The starting design was an antibody Fv modelled against a lipocalin-like domain-containing protein from Colwelliaceae. It lay across the target's strands and reached the neighbouring loops and the C-terminal segment.

Target: MFHREQLIGNWHRSEHLENENFSEYAQLFADGTFMFTFYTYNLDGSLIEEISELGDWGLVGDIHFTITKEAVENQQVYAADMEDEDNYQAYKIIKIDANEFSYQHLLSGESFTLSKVLPSANQN

Starting design: VH: EVQLVQSGAEVKKPGESLKISCKGSGYLFNYFGMGWVRQMPGKGLEWMGDIFPLESEIYYSEKFKVQVTISADKSISTAYLQWSSLKASDTAMYYCARIGSGMLGYYDYWGQGTLVTVSS VL: DIVMTQTPLSLSVTPGQPASISCRSSQSLLNEFGRNSLHWYLQKPGQSPQLLIYEVSNRFEGVPDRFSGSGSGTDFTLKISRVEAEDVGVYYCMQAAQLPYTFGQGTKVEIK

This is the structural model for those sequences.
């Protein structure tokens, strides 16, 4: 059984793709809001794109869900289209402990593993 | 449109208290950390500490930990730097700066600075 | 604490000529994800610092492409391909790899 308090915190993953590298920071706050920040990099390490998403998250049983309500791109805030089904996502939790958060996206079946991180200044 | 507006210059005497402010606008204040940076006259930059409003966490430089208090009022999007007893050596320019998204530890937007002068 | 050492501390440049500023850290700034927490700021005369480059080489929004950063681990460089009059000021590197955050001493860039 999973508890909401286990998800609260700051999480990170990265992925090496054929033509670019990807990084995600997922911040889940106690008040039920989130901020996800996605970085896309060229293979040489230069930044292609930085996008943040803001919204609400929750937990029902082993299902973690998110509702994206806003996006930030180039310092501009855009409202999400709440009729767009892509802004509603659900994940089945595979594992969560003090250092790791793994889940499977219900619609695609794809799995991800994130590592616990501290707010900015304490990263190793 | 991100703006950080600091309170005005202060002239104080040793032993007096002081609280200076930094109001953020044009962004979702609570989602971003805010740092305080000191610049003594003719000197470089010194990190004083960071506050993360939603996490309710504050990180201090050990040099400043007992000298100042960092706080925020989320309801008015304002961060504060406070002394209970000023010293002449506190004479400096004090900047607030927003920590950029994605937790990368850089200061993307800076306030205009608050000059604090402490003299007898 | 991680000590950040900048060289030179002062630089006088003819307009249109390149400039190069070195920043060396006392410890590696490379994190577990392969990225370096090294940032560059410019403080123009009478102004607040402004972000130029974050994570070694990424130009902040609005920063001209004549500014570039490079390096890894303990040795980092900021380059200005052609110095312009508005580039005068004091340049600072900063590490955010561990607390306390620390800045270099600054490099004052002047024209002529």
């Amino acid at each position: 059984m999973f508890h909401r308090e286990q998800l609260i915190g700051n999480w990170h993953r990265s992925e090496h793709l054929e033509n670019e590298n990807f990084s995600e920071y997922a911040q889940l706050f106690a008040d039920g809001t989130f901020m996800f920040t996605f970085y896309t990099y060229n293979l040489d390490g230069s930044l292609i794109e930085e996008i943040s998403e803001l919204g609400d998250w929750g937990l029902v049983g082993d299902i973690h869900f998110t509702i994206t309500k806003e996006a930030v791109e180039n310092q501009q805030v855009y409202a999400a289209d709440m009729e767009d089904e892509d802004n509603y996502q659900a994940y089945k939790i595979i594992k969560i402990d003090a250092n790791e958060f793994s889940y499977q996206h219900l619609l695609s079946g794809e799995s991800f593993t994130l590592s616990k991180v501290l707010p900015s200044a304490n990263q190793n | 449109e991100v703006q950080l507006v600091q309170s005005g210059a202060e002239v104080k005497k040793p032993g007096e208290s002081l609280k200076i402010s930094c109001k953020g606008s044009g962004y979702l204040f609570n989602y971003f950390g805010m740092g305080w940076v000191r610049q003594m006259p003719g000197k470089g930059l010194e990190w004083m500490g960071d506050i993360f409003p939603l996490e309710s966490e504050i990180y201090y430089s050990e040099k400043f930990k007992v000298q100042v208090t960092i706080s925020a009022d989320k309801s008015i999007s304002t961060a504060y730097l406070q002394w209970s007893s000023l010293k002449a050596s506190d004479t400096a320019m004090y900047y607030c700066a927003r920590i950029g998204s994605g937790m990368l530890g850089y200061y993307d937007y800076w306030g205009q600075g608050t000059l604090v002068t402490v003299s007898s | 604490d991680i000590v950040m050492t900048q060289t030179p501390l002062s630089l006088s440049v003819t307009p249109g000529q390149p400039a190069s500023i070195s920043c060396r850290s006392s410890q590696s700034l490379l994190n577990e994800f392969g990225r370096n927490s090294l940032h560059w700021y410019l403080q123009k005369p009478g102004q607040s610092p402004q972000l130029l480059i974050y994570e070694v080489s990424n130009r902040f929004e609005g920063v001209p492409d004549r500014f570039s950063g490079s390096g890894s681990g303990t040795d980092f460089t900021l380059k200005i391909s052609r110095v312009e009059a508005e580039d005068v000021g004091v340049y600072y590197c900063m590490q955010a790899a561990q607390l306390p955050y620390t800045f270099g001493q600054g490099t004052k860039v002047e024209i002529k």

All structures and binding effects were computed, not measured. Numbering runs sequentially along each chain. Binder residues are marked VH or VL, and unmarked residues belong to the target.

VH Tyr31 rested against Phe29, Thr33, Met35 and Leu54 and hydrogen-bonded to Thr33. In CDR-H3, VH Ser101 bonded to Tyr39 and Glu50, while VH Met103 and VH Leu104 covered Tyr25 and its surroundings. VL Arg35 lay against Tyr41, VL Asn58 bonded to the backbone of Leu47, and CDR-L3 met Ser120 and Asn122.

## Variant 1: VH 102

VH glycine 102, which only grazed Tyr25, Thr37 and Tyr39, was changed to isoleucine. With this change, the binder was predicted to grip the target worse, and the starting design remained the current lead. No reliable pose emerged, but a bulky, branched side chain may have been hard to fit so close to the strands.

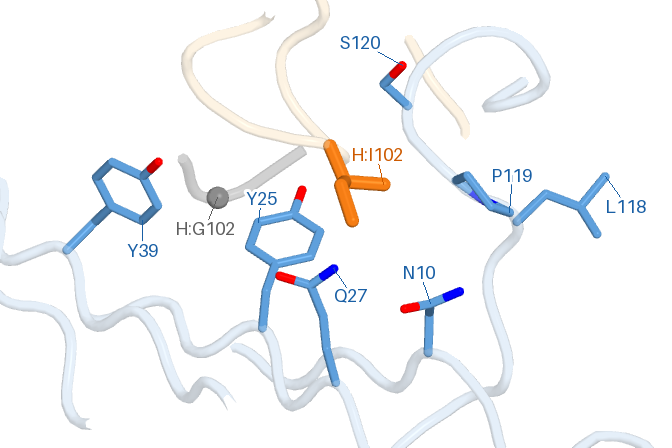
VH glycine 102 to isoleucine, overlaid on the earlier pose, with the old residue gray, the new one orange and target residues, including Tyr25, Gln27 and Tyr39, blue. Dashes in these pictures mark polar contacts in a single prediction; only those that persist from model to model count as bonds in the text.

## Variant 2: VH 33 and VL 97

VH glycine 33 was changed to tryptophan and VL alanine 97 to valine. The glycine had no lasting contact, and the alanine brushed Ala121 and Gln123. Edited this way, the binder was expected to bind more strongly, and it became the current lead.

The tryptophan found no steady partner, and the valine just reached Asn124. Elsewhere, VH Phe52 moved from Pro119 to Phe29, VH Glu55 gained a bond to the Ala30 backbone, and VL Phe33 met Tyr25, while other packing on Pro119 and Asn122 was lost. The benefit may have been indirect, and neither change could be credited alone.

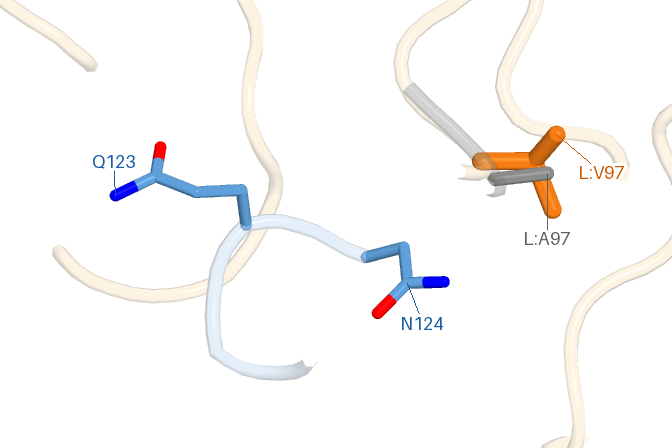
VL alanine 97 to valine, beside target Gln123 and Asn124.

## Variant 3: VH 31

VH tyrosine 31 was changed to methionine. Its ring had covered Phe29, Thr33, Met35 and Leu54, with a hydrogen bond to Thr33. The change was predicted to be highly detrimental to binding. The variant could not be placed with confidence, but methionine has neither a flat ring nor a hydroxyl, suggesting that this patch needed more than hydrophobicity.

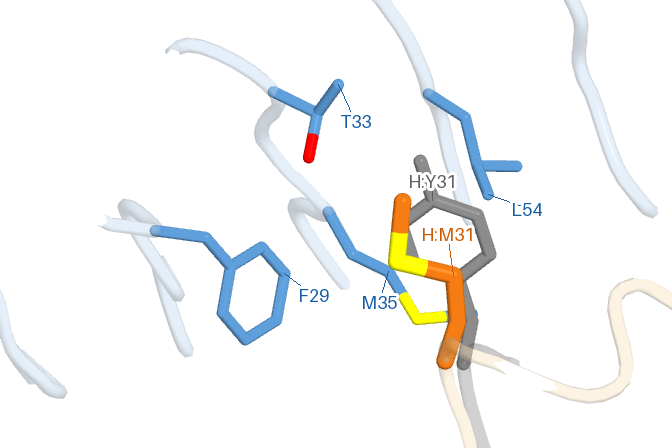
VH tyrosine 31 to methionine, with target Phe29, Thr33, Met35 and Leu54.

## Variant 4: VH 55 and VL 96

VH glutamate 55 was changed to serine and VL alanine 96 to glutamine. The glutamate had touched Phe29 and bonded to the Ala30 backbone, whereas the alanine had no regular partner. In brief, the prediction was much worse. The pose was uncertain. Serine may have been too short to reach Ala30, or glutamine may have crowded CDR-L3.

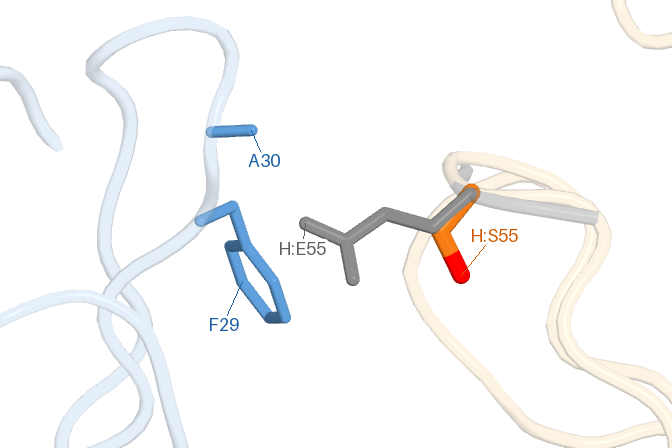
VH glutamate 55 to serine, overlaid on the earlier pose near target Phe29 and Ala30.

## Variant 5: VL 35

VL arginine 35, which lay on Tyr41 and bonded to the Gly45 backbone, was changed to lysine. This variant was expected to show weaker binding than the current lead. Lysine kept the Tyr41 contact but lost the bond. Since the charge was unchanged, the reach and hydrogen-bonding geometry of arginine's guanidinium group probably mattered.

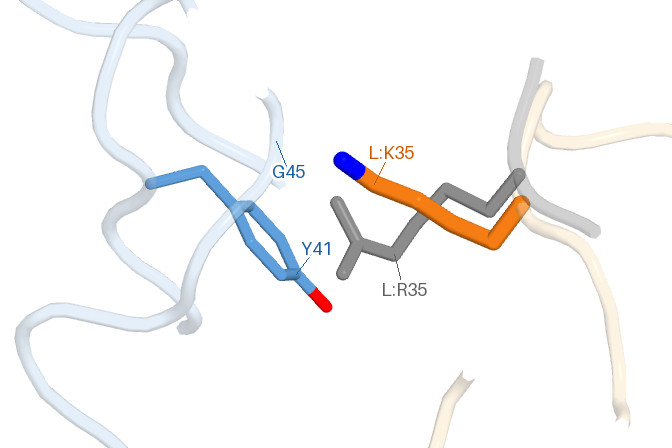
VL arginine 35 to lysine, with target Tyr41 and Gly45.

## Variant 6: VH 55 and VH 101

VH glutamate 55 was changed to glycine and VH serine 101 to proline. The glutamate had engaged Phe29 and Ala30, and the serine had bonded to Glu50 and, through its backbone, to Tyr39. With both changes, the modelled grip was far worse, and no dependable pose was found. Both polar side chains were gone and proline may have distorted the loop, but these effects could not be separated.

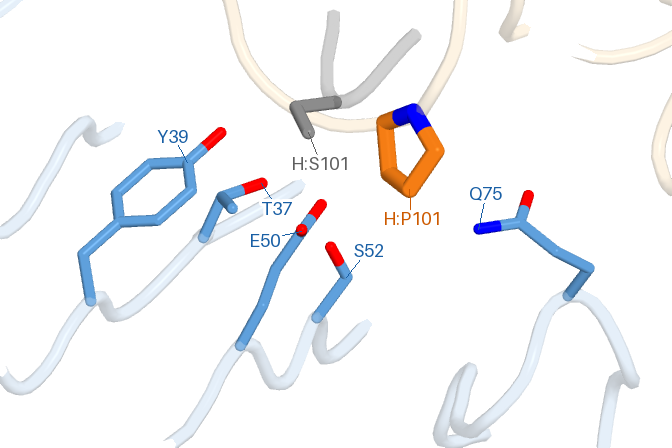
VH serine 101 to proline, near target Thr37, Tyr39 and Glu50.

## Variant 7: VH 103 and VL 29

VH methionine 103 was changed to glutamate and VL leucine 29 to valine. Only the methionine had held steady contacts, with Asn10, Tyr25, Gln27 and Val117. So edited, the binder was predicted to bind far less strongly. Its placement was unresolved. Partly burying a charge was a plausible cost, although the valine may also have disturbed CDR-L1.

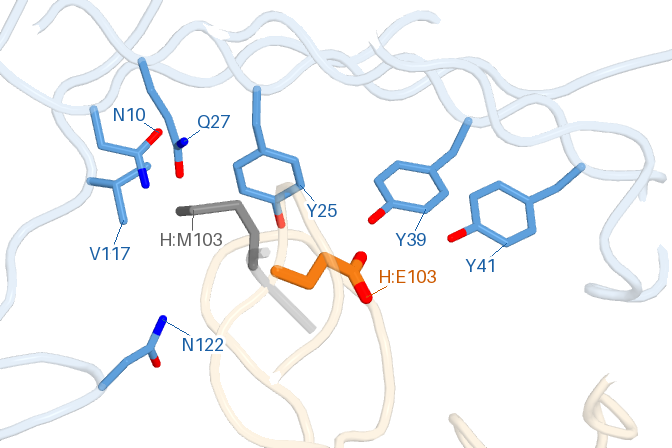
VH methionine 103 to glutamate, among target Asn10, Tyr25, Gln27 and Val117.

## Variant 8: VH 31 and VH 55

VH tyrosine 31 was changed to asparagine and VH glutamate 55 to isoleucine. Both old residues had touched Phe29, and they had bonded to Thr33 and Ala30 respectively. The pair was computed to be very harmful to binding. No convincing pose resulted, perhaps because two supports around Phe29 were removed at once.

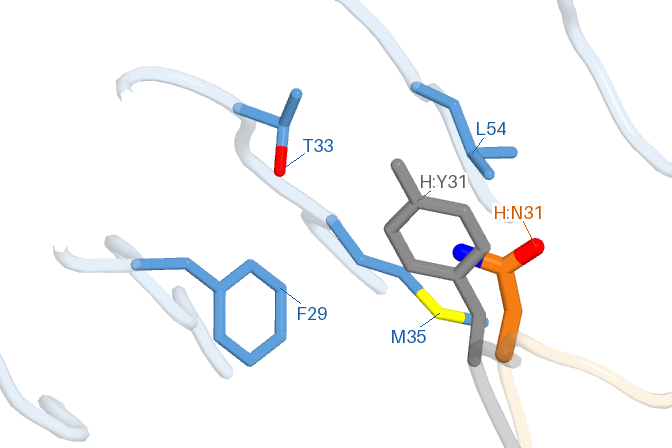
VH tyrosine 31 to asparagine, with target Phe29, Thr33, Met35 and Leu54.

## Variant 9: VH 103 and VL 35

VH methionine 103 was changed to asparagine and VL arginine 35 to isoleucine. The methionine had sat among Asn10, Tyr25, Gln27 and Val117, and the arginine had held Tyr41 and Gly45. Put simply, predicted binding was far worse. The new contacts were uncertain, but asparagine offers little nonpolar surface and isoleucine's side chain cannot hydrogen-bond, so either could have contributed.

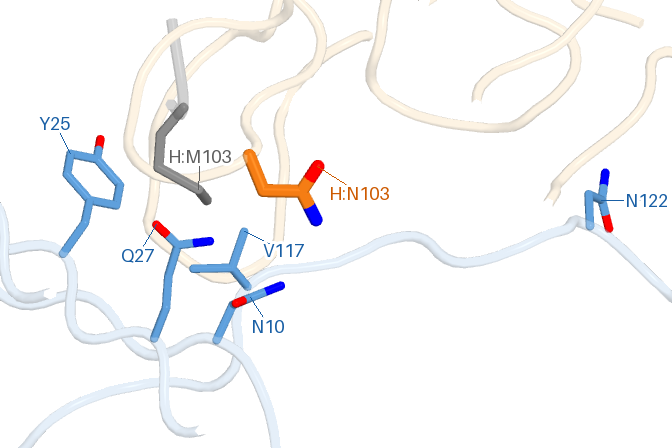
VH methionine 103 to asparagine, near target Asn10, Tyr25, Gln27 and Val117.

## Variant 10: VL 57

VL serine 57, a CDR-L2 residue with no stable target contact, was changed to leucine. The variant was expected to bind far more strongly than the current lead and replaced it. The leucine settled against Ser46, in the loop whose Gly45 was already held by VL Arg35. The longer side chain probably filled unused space there, although one new contact only partly explained so large a gain.

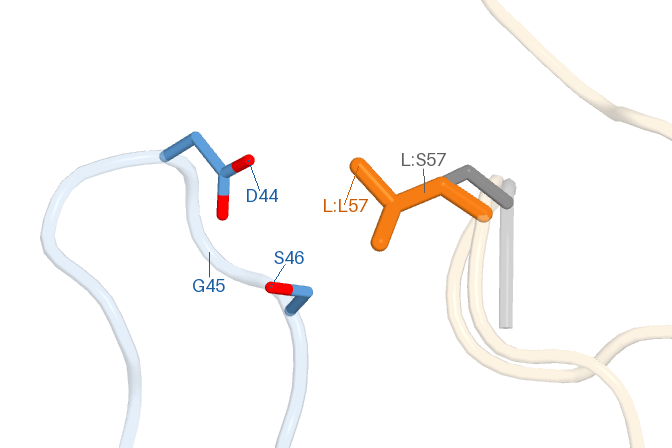
VL serine 57 to leucine, beside target Asp44, Gly45 and Ser46.

## Variant 11: VL 35

VL arginine 35 was changed to tyrosine. In the current lead it rested on Tyr41 and bonded to both that residue and the Gly45 backbone. With tyrosine, the binder was predicted to grip worse. The ring still met Tyr41 but made neither bond. A new bond from VL Glu55 to Tyr41 and contact between VL Leu57 and Gly45 apparently did not compensate. As with lysine, the likely cost was the loss of arginine's hydrogen bonding.

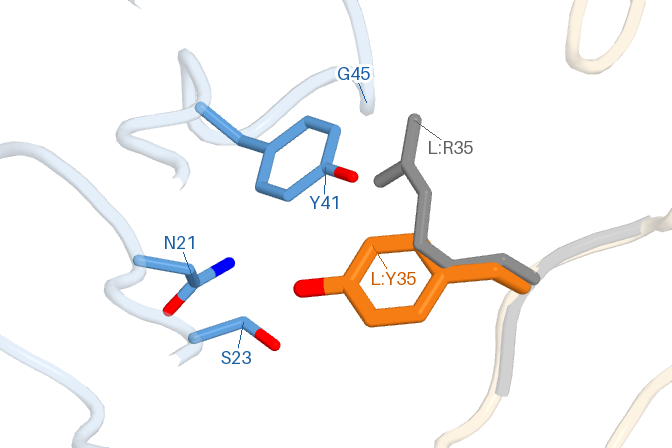
VL arginine 35 to tyrosine, with target Asn21, Ser23, Tyr41 and Gly45.

## Variant 12: VH 102

VH glycine 102, by now without a steady contact, was changed to proline. With this edit, the binder was computed to bind more strongly, and it became the current lead.

Proline nestled against Tyr25, Met35 and Thr37, and the pose shifted. VH Met103 left Asn10 and Gln27 for Ser23 and bonded to Tyr39 through its backbone, while VH Ser101 switched its Tyr39 bond from backbone to side chain. The compact ring probably fitted where isoleucine had not, and it may also have stiffened the loop.

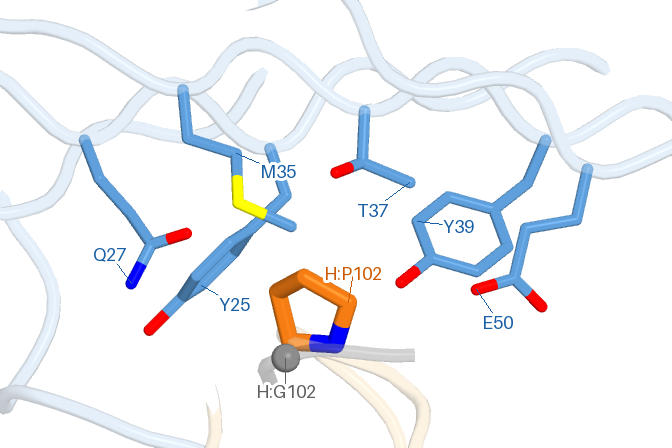
VH glycine 102 to proline, with target Tyr25, Met35, Thr37 and Tyr39.

## Variant 13: VH 102

VH proline 102, seated on Tyr25, Met35 and Thr37, was changed to leucine. Applied to the current lead, this was predicted to be severely detrimental. Leucine touched Gln27 instead, VH Ser101 lost Glu50, and VH Met103 lost Ser23 and its Tyr39 bond. Together with the isoleucine result, this suggested that the site favored proline's size and backbone shape over hydrophobic bulk.

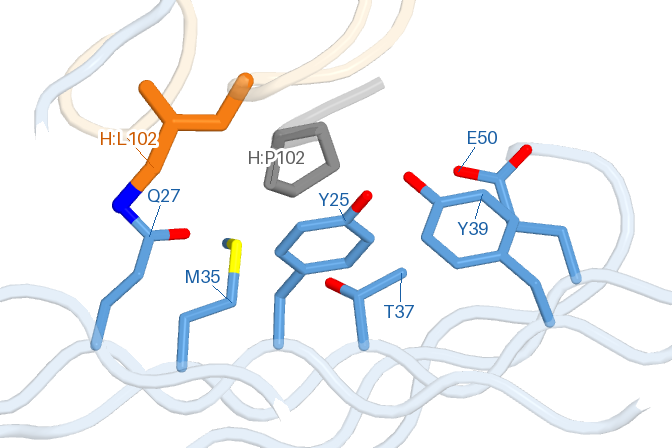
VH proline 102 to leucine, near target Tyr25, Gln27, Met35 and Thr37.

## Variant 14: VL 96

VL alanine 96, which skimmed Ala121, was changed to glycine. In a word, the prediction was neutral, and the current lead was kept. Glycine made no lasting contact. VL Phe33 gained Tyr25, while VH Ser101 lost Glu50 and VH Leu104 lost Tyr39, shifts that may have roughly cancelled.

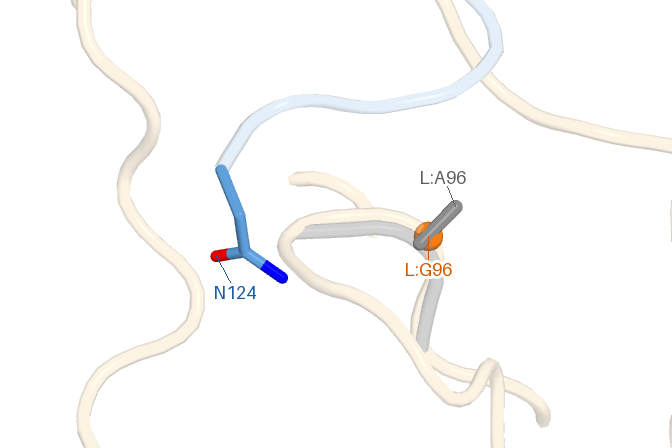
VL alanine 96 to glycine, with target Asn124.

## Variant 15: VH 54 and VH 109

VH leucine 54 was changed to tyrosine and VH tyrosine 109 to threonine. The leucine had leaned on Phe29, and the old tyrosine had grazed Gln75. This variant was expected to show weaker binding than the current lead.

VH Tyr54 met Phe29 and Asp31 and bonded to Asp31 and Thr33, but VH Tyr31 lost its hold on Thr33. The threonine had no steady partner, and VH Val2 now met Gln75. Competition for Thr33 may have outweighed the new bonds, though the threonine could also have been responsible.

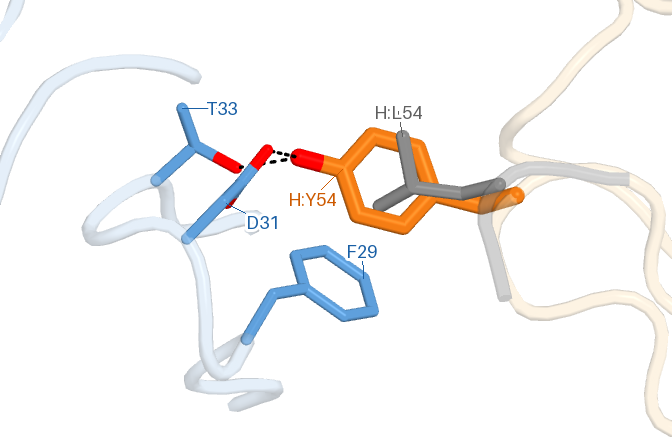
VH leucine 54 to tyrosine, with target Phe29, Asp31 and Thr33.

## Variant 16: VH 105 and VL 96

VH glycine 105 was changed to alanine and VL alanine 96 to glycine. Each had lightly touched Ala121. With the pair, the modelled grip was about the same, and neither was carried forward. Neither new residue held the target, although VL Phe33 again met Tyr25. The light Ala121 contacts probably contributed little.

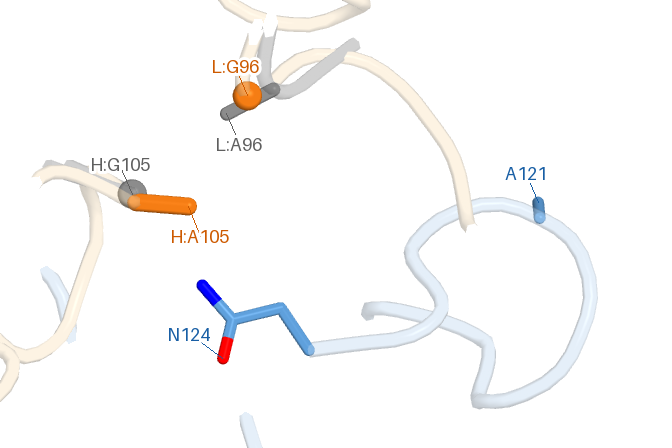
VL alanine 96 to glycine and VH glycine 105 to alanine, with target Ala121 and Asn124.

## Variant 17: VH 50

VH aspartate 50, which had no persistent target contact, was changed to asparagine. So changed, the binder was predicted to bind about as strongly, and the current lead stood. Asparagine just reached Ala121, and VH Leu104 lost Tyr39. The negative charge at this position seemed to matter little.

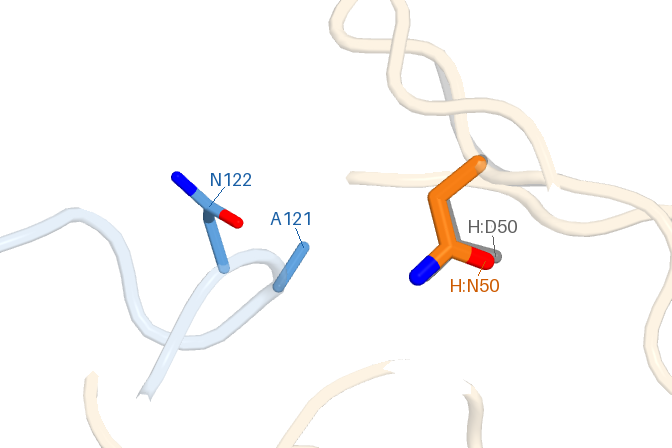
VH aspartate 50 to asparagine, near target Ala121 and Asn122.

## The final design and what the target favored

Variant 12 was the best overall, with a confidently modelled interface and far better predicted binding than the start. It carried VH glycine 33 to tryptophan, VH glycine 102 to proline, VL serine 57 to leucine and VL alanine 97 to valine. In this complex, VH Trp33 rested against Ser120.

Final design: VH: EVQLVQSGAEVKKPGESLKISCKGSGYLFNYFWMGWVRQMPGKGLEWMGDIFPLESEIYYSEKFKVQVTISADKSISTAYLQWSSLKASDTAMYYCARIGSPMLGYYDYWGQGTLVTVSS VL: DIVMTQTPLSLSVTPGQPASISCRSSQSLLNEFGRNSLHWYLQKPGQSPQLLIYEVLNRFEGVPDRFSGSGSGTDFTLKISRVEAEDVGVYYCMQAVQLPYTFGQGTKVEIK

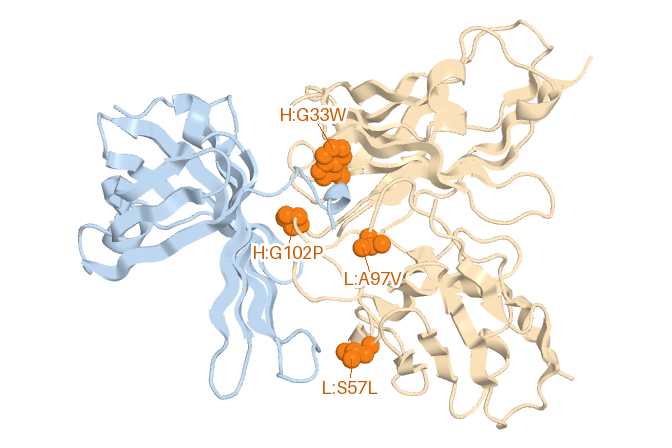
The final complex, with the target pale blue, the binder pale orange and side chains that differ from the start as orange spheres.

On the strands, the predictions favored a tyrosine at VH 31, covering Phe29 and Met35 and bonding to Thr33, and a compact proline at VH 102 against Tyr25, Met35 and Thr37. Around Tyr41 and the adjoining loop, they favored arginine at VL 35 for its hydrogen bonds and leucine at VL 57 for packing on Ser46. They also supported keeping a small hydrogen-bonding serine at VH 101, a flexible nonpolar methionine at VH 103 and a glutamate at VH 55 that reached the Ala30 backbone, although these were only changed in pairs.

Conservative changes at VH 50, VH 105 and VL 96 made little predicted difference. The predictions argued against bulky branched residues at VH 102, removing the ring at VH 31, and treating lysine or tyrosine as a substitute for VL Arg35. Less certainly, they also disfavored polar residues at VH 103 and new hydrogen bonds that displaced VH Tyr31 from Thr33.